# Meeting a Greasy Helical Face: A Small Helical Binder Against an Rrf2 Family Regulator

The target is an Rrf2 family transcriptional regulator from an Armatimonadota bacterium, possibly a single domain of it. The site is built mostly from helices, and its chemistry is mixed. Phenylalanine, tyrosine, leucine and valine side chains form a broad nonpolar surface, with acidic and basic groups set among them. A binder must bury enough nonpolar surface to hold on, fit the shape it meets, and pair its charges with opposite ones.

Every structure and every outcome below is computed; no laboratory measurement stands behind any of them.

Target sequence: MKITAQEEYGLRCIMHLARVPFGDTVNVRQIAEHEGLSVAYVEKLLYLLNRAGLTESVRGAQGGYRLAHPAEQITLRQVLDALGGVLTADSLCSQFSGDREICVHHGGCELHSVWSFVADYLSVVFNRITLKHLAEGAARPLVPPVLSRSEQTIPLTEREPASTAQISLEGR

The binder is a 68-residue helical miniprotein.

Starting binder sequence: QSEEERRERLLEELADAFIEEFLQNPENGNSLSEFLDFVDAHVDFLIERLGRGAASAEELKKLFRALQ

Structure prediction before any mutation:
Amino acid sequence: MKITAQEEYGLRCIMHLARVPFGDTVNVRQIAEHEGLSVAYVEKLLYLLNRAGLTESVRGAQGGYRLAHPAEQITLRQVLDALGGVLTADSLCSQFSGDREICVHHGGCELHSVWSFVADYLSVVFNRITLKHLAEGAARPLVPPVLSRSEQTIPLTEREPASTAQISLEGR
Amino acid sequence: QSEEERRERLLEELADAFIEEFLQNPENGNSLSEFLDFVDAHVDFLIERLGRGAASAEELKKLFRALQ
Repeated sequence: MKITAQEEYGLRCIMHLARVPFGDTVNVRQIAEHEGLSVAYVEKLLYLLNRAGLTESVRGAQGGYRLAHPAEQITLRQVLDALGGVLTADSLCSQFSGDREICVHHGGCELHSVWSFVADYLSVVFNRITLKHLAEGAARPLVPPVLSRSEQTIPLTEREPASTAQISLEGR
Repeated sequence: QSEEERRERLLEELADAFIEEFLQNPENGNSLSEFLDFVDAHVDFLIERLGRGAASAEELKKLFRALQ
């Protein structure tokens, strides 16, 4: 399944918040460096998530963003909706068929019923998977929280940041 | 039981099975990238099977369980 660049990078940004203890903030500049994005674009993504009530901005020298709710209470569906994603039969058909004309073999609208079922199915799936589920696969923060203790060790980045939208994933 | 209620139950059962399979597989690592790849594999399988004809609730359950 392909999601938009805005959805993918927005998810990557909020995952930095989900991987630190709830209540801790993450510095926007460090997220931008890790993801290979401009600070302005990361702020746009986090602002969209903030408008949906999923993140909170924190001002001051230890400023940045944090989750508005515990990661186990934020679903993937909520994040995608905040970033403009819509799971519909038409969007899935366009994405997976690549050509609407493929439906000709099935009498026009038969595949639309299949795509409607798949859209409803994915909506349920995305509404059950939480940011905590996805964060537990990478138990360590990718970007350290804003230092609130005198001895925070910042792990080295193990993935190369993307430079622009549609960038290949690089892990190692 | 209305057909809409049966359909909703089927979707929820399939979603629960999907999430359980993804989360219980230690090789998945539970990253966002692996989750999206896992979604793609299941969507491709469902489209291939459903696109050849309408499937009943029981057939969809069997197909999903067989994806392992």

## The Starting Interface

Two binder helices carry most of the modeled contact. On helix 1, Arg7, Leu10, Leu11 and Leu14 gather around the target's Phe117, and Phe18 reaches the target's Tyr121 and Val125. Arg7 also forms a salt bridge with the target's Asp120, while Glu12 and Asp16 pair with its Arg128. On helix 3, Phe35 sits among the target's Leu76, Phe126, Ile129 and Leu134, and Val39, Val43, Ile47 and Leu50 extend the nonpolar contact.

## Arg7 and the Face of Helix 3

The first candidate is R7Q + S31A. Binder Arg7 lies against the target's Phe117 and bridges to Asp120; Ser31, in a loop, has no lasting contact with the target. Compared with the starting design, this variant may well bind the target less tightly, a plain predicted loss. Neither new residue can be placed with confidence. Glutamine carries no charge to offer Asp120, which may be the reason, though the two mutations were not separated.

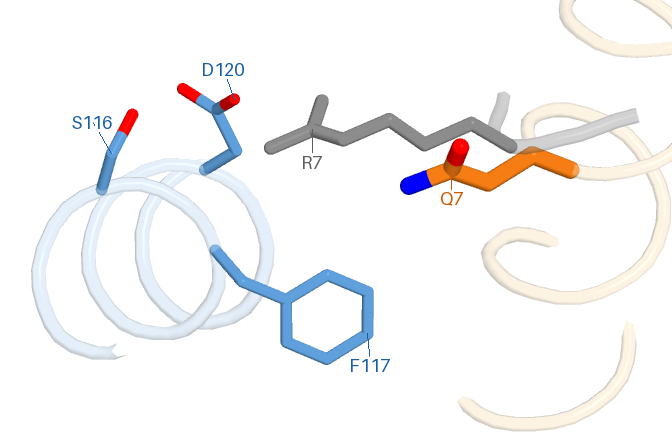
R7Q, with the variant laid onto the earlier design's pose: old side chain gray, new one orange, and the target's Ser116, Phe117 and Asp120 blue. Here and below, any dashes link polar atoms that lie close in one sampled model; the text follows the consensus of the predictions, so the two can differ.

Next comes V39I + I47V, again on the starting design. Binder Val39 touches the target's Met1 and Phe126, and Ile47 touches Trp115. The model suggests that the pair leaves affinity about where it was. Ile39 adds Leu122 to its contacts, Val47 keeps Trp115, and the pose shifts. Exchanging one branched nonpolar side chain for another at each site probably changes little overall.

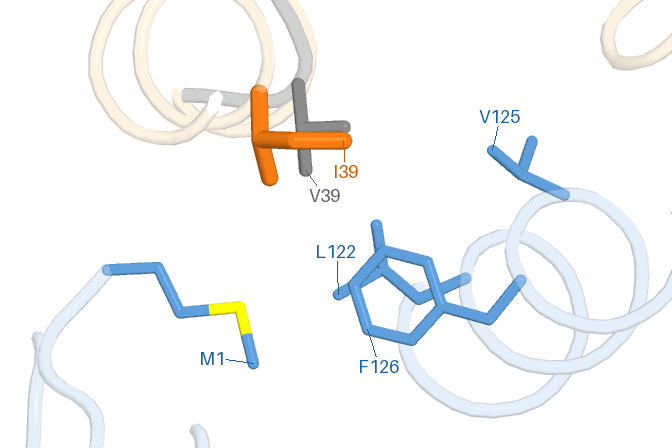
V39I beside the target's Met1, Leu122, Val125 and Phe126.

The next candidate, L36F + L46V, also starts from the original sequence. Binder Leu36 only grazes the target's Met1 and Ile3, while Leu46 rests on Tyr121. The modeled complex suggests that the pair tightens binding by a large margin. Phe36 now lies on the target's Ile3 and Leu11, Val46 contacts Phe117, and the pose shifts. The larger aromatic ring probably covers more nonpolar surface, but L46V may contribute too. Both mutations are carried forward.

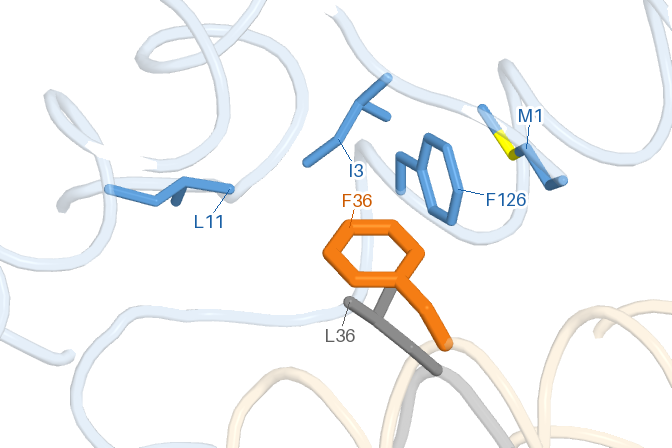
L36F beside the target's Met1, Ile3, Leu11 and Phe126.

## Leu14 and the Turn at Pro26

L14M + Q24R is built on this new best design so far. Binder Leu14 contacts the target's Phe117 and Tyr121; Gln24 makes no stable target contact. Binding is predicted to be diminished by the pair, plainly but not drastically. Met14 keeps both aromatic neighbors and Arg24 finds no partner, so the contacts do not explain the loss.

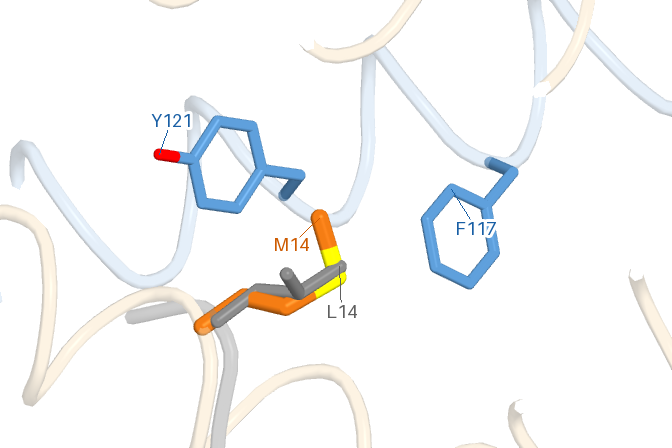
L14M, in the variant that also carries Q24R, beside the target's Phe117 and Tyr121.

L14M returns in L14M + D44K. Leu14 touches the same two aromatics, and binder Asp44 forms a salt bridge with the target's Arg100. The reading here is a probable loss in predicted affinity, again a plain one. Met14 holds its contacts, Lys44 settles against Phe96, and the pose shifts. Putting a positive charge where Asp44 had faced Arg100 may be unfavorable, but L14M is present as well and could share the cost.

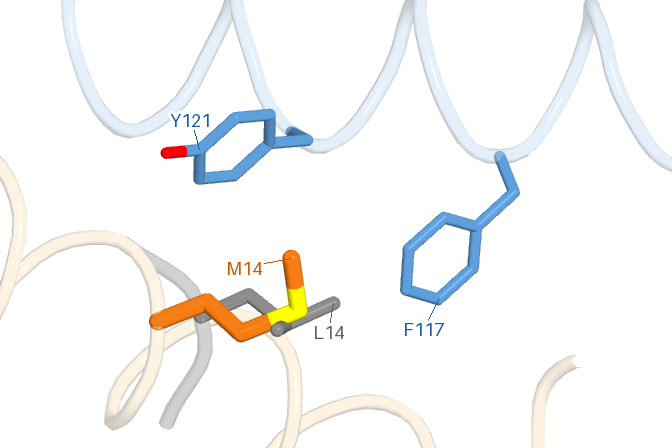
L14M, in the variant that also carries D44K, beside the target's Phe117 and Tyr121.

P26R + I47V changes helix 2 and helix 3. Binder Pro26 has only marginal contact with the target's Gly137, whereas Ile47 meets Ile102 and Trp115. With this pair, predicted affinity falls, a plain loss, even though contacts are gained. Arg26 bridges to the target's Glu136 and its side chain hydrogen-bonds to the backbone of His133; Val47 touches Val114 and Trp115. Ala15, Ser31 and Phe35 pick up neighbors as the pose shifts. The contact list does not account for the result.

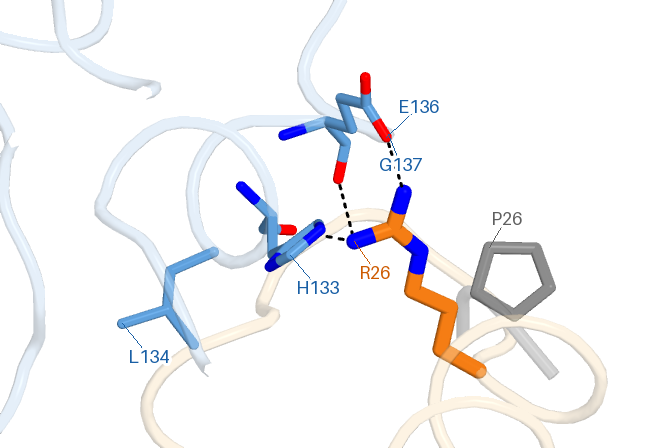
P26R beside the target's His133, Leu134, Glu136 and Gly137.

## Phe35, Arg7 and Glu12

F35R + L50G tests two nonpolar positions on helix 3. Binder Phe35 is surrounded by the target's Leu76, Phe126, Ile129 and Leu134, and Leu50 covers Val114. This variant may well bind far less tightly than the best design so far, according to the prediction. No trustworthy placement emerges for either new residue. A charged arginine suits that nonpolar pocket poorly, and glycine has no side chain to cover Val114; the two effects cannot be divided.

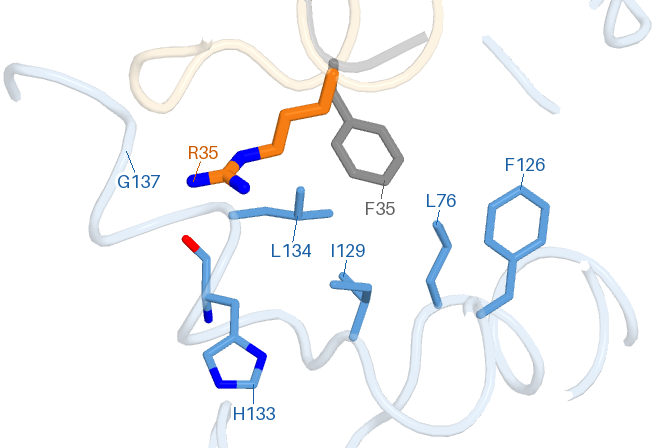
F35R, with the variant laid onto the earlier design's pose, beside the target's Leu76, Phe126, Ile129, His133, Leu134 and Gly137.

R7F + F22V returns to helix 1. Binder Arg7 still contacts Phe117 and bridges to Asp120, and Phe22 touches the target's Ile129. The model suggests that the pair leaves affinity much lower than before. Neither replacement is positioned reliably. As with glutamine, phenylalanine at position 7 cannot answer Asp120's charge, a likely handicap, although the smaller Val22 may matter too.

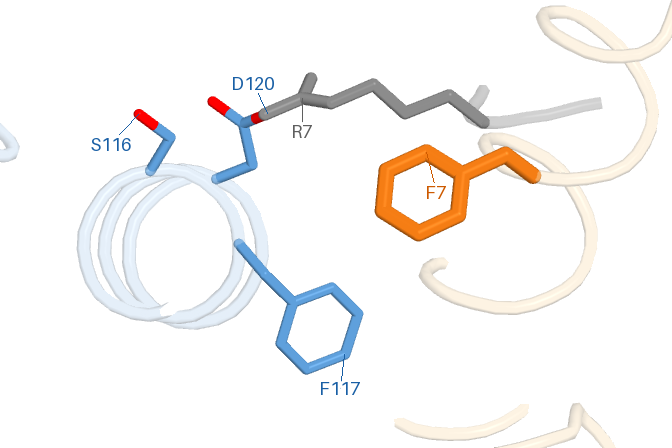
R7F beside the target's Ser116, Phe117 and Asp120.

E12V + L14A alters two more helix 1 positions. Binder Glu12 pairs with the target's Arg128, and Leu14 spans Phe117 and Tyr121. The modeled complex suggests that the pair greatly loosens binding. Val12 has only slight contact with Arg128, and Ala14 retains Tyr121 but not Phe117. Lost charge pairing and lost nonpolar surface are both plausible causes, and nothing here separates them.

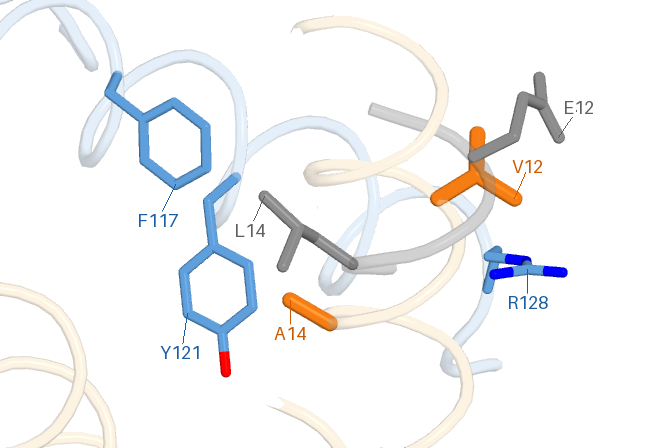
L14A and E12V beside the target's Phe117, Tyr121 and Arg128.

## Val43, Phe35 and Arg7 Again

V43F + Q68F adds two aromatic rings. Binder Val43 nestles among the target's Phe96, Val118 and Leu122; Gln68, near the chain's end, has no settled target contact. Predicted binding is strongly diminished by the pair. The model cannot place either phenylalanine convincingly. The space filled by valine may be too small for a ring, though Q68F was not tested separately.

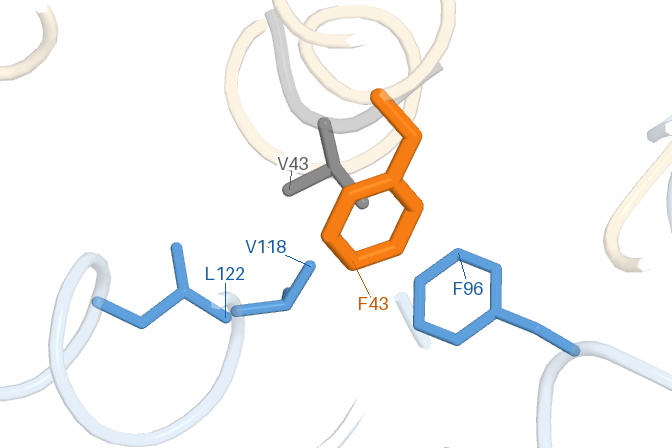
V43F, with the variant laid onto the earlier design's pose, beside the target's Phe96, Val118 and Leu122.

F35M + D37E keeps position 35 nonpolar. Binder Phe35 has its four target neighbors, and Asp37 has none that persist. The reading is a probable loss in predicted affinity, and a large one. Met35 holds Leu76 and Leu134 but loses Phe126 and Ile129, Glu37 remains without a partner, and the pose shifts. Methionine lacks the aromatic ring, which may be what this pocket misses.

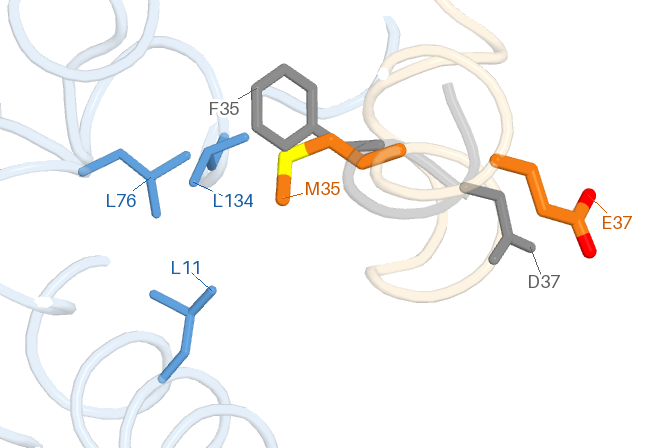
F35M and D37E, with the old binder laid onto the new pose, beside the target's Leu11, Leu76 and Leu134.

R7I + E48K brings a third replacement to position 7. Binder Arg7 has its usual contact with Phe117 and its bridge to Asp120, while Glu48 touches nothing on the target consistently. With these mutations, predicted affinity falls, a plain loss. Ile7 makes no durable contact, nor does Lys48, although Phe36 gains Met1. Once more the charge opposite Asp120 is gone, the likeliest explanation the contacts offer.

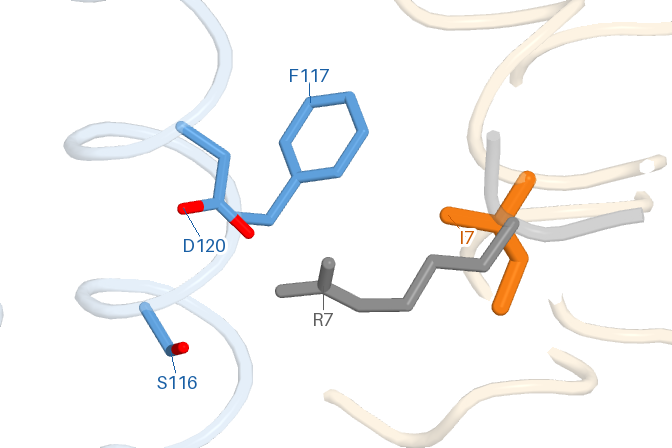
R7I beside the target's Ser116, Phe117 and Asp120.

## The Nonpolar Stripe of Helix 1 and the Phe35 Pocket

L11A + F18L trims two nonpolar side chains. Binder Leu11 touches the target's Phe117, Asp120 and Tyr121, and Phe18 touches Val125 and Ile129. This variant may well bind much less tightly than the best design so far, by prediction. Ala11 keeps only Tyr121 and Leu18 only Val125. The pose shifts: Glu12 loses its bridge to Arg128 and Phe35 loses Phe126, while Glu12, Ala15 and Phe36 gain minor contacts. Smaller side chains probably leave nonpolar surface uncovered.

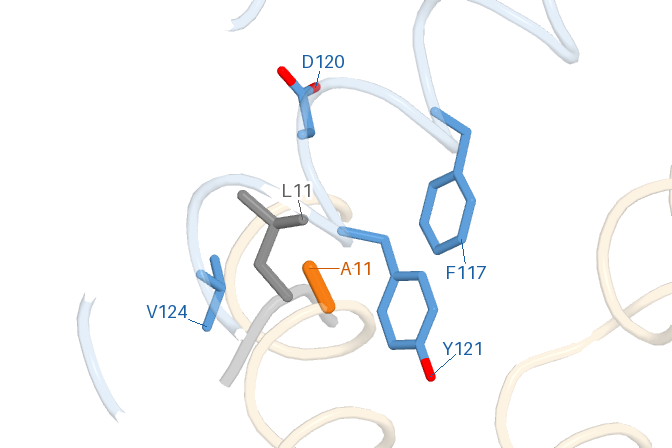
L11A, with the old binder laid onto the new pose, beside the target's Phe117, Asp120, Tyr121 and Val124.

F35Y + V39I keeps a ring at position 35. Binder Phe35 sits in its pocket of Leu76, Phe126, Ile129 and Leu134, and Val39 rests on Phe126. The model suggests that affinity is left far lower than before. Neither new residue has a dependable position. Tyrosine's added hydroxyl is polar and may sit badly among nonpolar neighbors; V39I may also play a part.

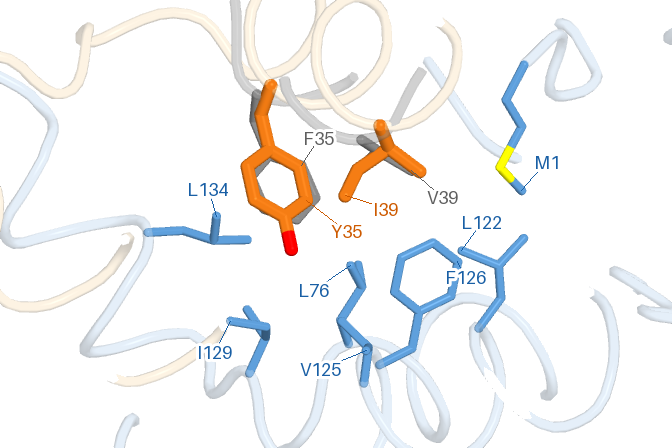
F35Y and V39I, with the variant laid onto the earlier design's pose, beside the target's Met1, Leu76, Leu122, Val125, Phe126, Ile129 and Leu134.

L10Y + L23Y introduces two tyrosines on helix 1. Binder Leu10 lies on the target's Phe117 and Leu23 on His133. The modeled complex suggests that the pair loosens binding, a plain loss. Tyr10 keeps Phe117, but Tyr23 leaves His133 for Leu142 as the pose shifts, with Ala15 gaining Arg128 and Leu32 gaining Met15. The bulkier, more polar tyrosines may fit less well, though neither is singled out.

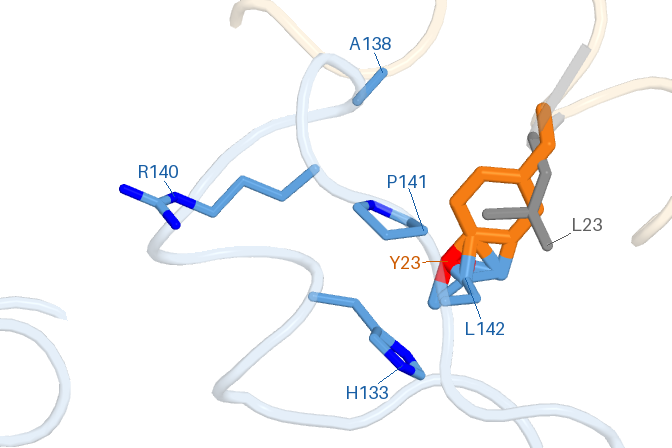
L23Y, with the old binder laid onto the new pose, beside the target's His133, Ala138, Arg140, Pro141 and Leu142.

L14E + F35L touches both main helices. Binder Leu14 contacts Phe117 and Tyr121, and Phe35 fills its four-residue pocket. Predicted binding is sharply diminished by the pair. Neither side chain can be located with assurance. Glutamate brings a charge to an aromatic surface, and leucine removes a ring from the pocket; either could contribute.

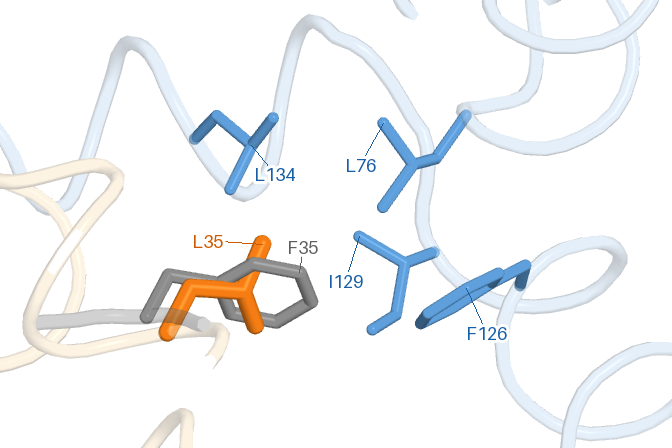
F35L beside the target's Leu76, Phe126, Ile129 and Leu134.

A15T + F18D modifies the middle of helix 1. Binder Ala15 rests on the target's Val124, and Phe18 on Val125 and Ile129. The reading is a probable, and large, loss in predicted affinity. No convincing placement is found for Thr15 or Asp18. A negative charge facing valine and isoleucine is a likely problem, but the share owed to A15T is unknown.

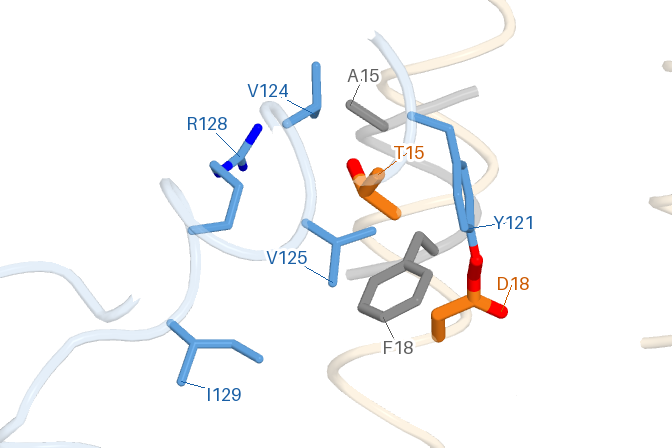
A15T and F18D beside the target's Tyr121, Val124, Val125, Arg128 and Ile129.

L32I + D44A changes two positions on helix 3. Binder Leu32 touches the target's Leu11 and Arg12, and Asp44 bridges to Arg100. With the pair, predicted affinity rises, a plain gain. Ile32 keeps Leu11 but not Arg12, and Ala44 has no stable target contact. The listed contacts shrink, so they do not explain the improvement. Both mutations are carried forward.

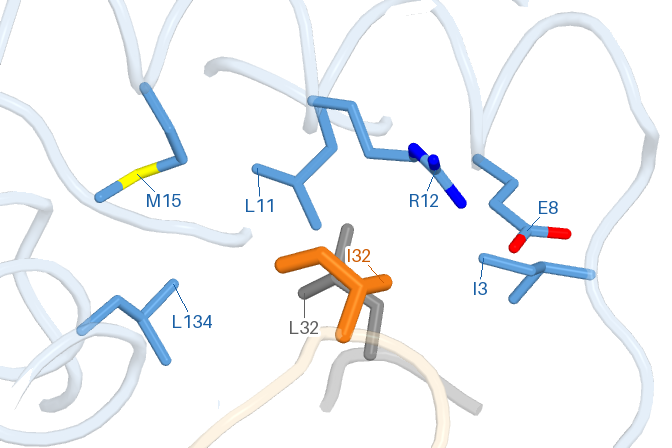
L32I beside the target's Ile3, Glu8, Leu11, Arg12, Met15 and Leu134.

## The Complete Complex

The overall best design carries L32I, L36F, D44A and L46V, and its predicted binding is far better than the starting design's. Phe36 now touches the target's Met1, Ile3 and Leu11, while helix 4 adds Leu63 on Trp115, Ala66 on Ser97 and Leu67 on Phe96.

Final binder sequence: QSEEERRERLLEELADAFIEEFLQNPENGNSISEFFDFVDAHVAFVIERLGRGAASAEELKKLFRALQ

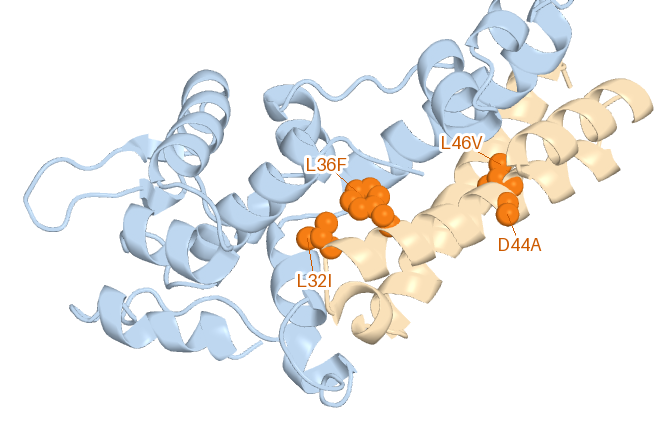
The whole final complex, target pale blue and binder pale orange, with the side chains that differ from the start shown as orange spheres.

## What This Target Wants from a Binder

The predictions favor phenylalanine at binder position 35, in the pocket of Leu76, Phe126, Ile129 and Leu134. Arginine, methionine, tyrosine and leucine there all accompany large losses. Each came with a second mutation, but the pattern is consistent with a need for a nonpolar aromatic ring.

Around the target's Phe117 and Tyr121, they favor leucine at positions 11 and 14. Methionine at 14 appears in two plain losses, alanine and glutamate in large ones. Phe18 also looks valuable beside Val125 and Ile129: both variants that replace it lose heavily, though never by that change alone.

Charge should match its partner. Arginine at position 7 suits Asp120, and glutamine, phenylalanine and isoleucine all accompany losses. Glu12 and Asp16 face Arg128; losing Glu12 coincides with a large loss, but Leu14 changed too, and Asp16 was never varied.

On helix 3, a compact valine at 43 seems preferable to phenylalanine, while phenylalanine at 36 appears in the largest gain, shared with valine at 46. Valine or isoleucine may serve at 39 and 47, since exchanging both at once changes little. Isoleucine at 32 and alanine at 44 help as a pair, which suggests that the bridge from Asp44 to Arg100 is dispensable in that setting.

What the predictions advise against is charge in the nonpolar pockets, trimming of the large nonpolar side chains, and added bulk where valine already fits. They also caution that new contacts alone promise little: Arg26 gained a salt bridge and a hydrogen bond in a variant that still ranked lower.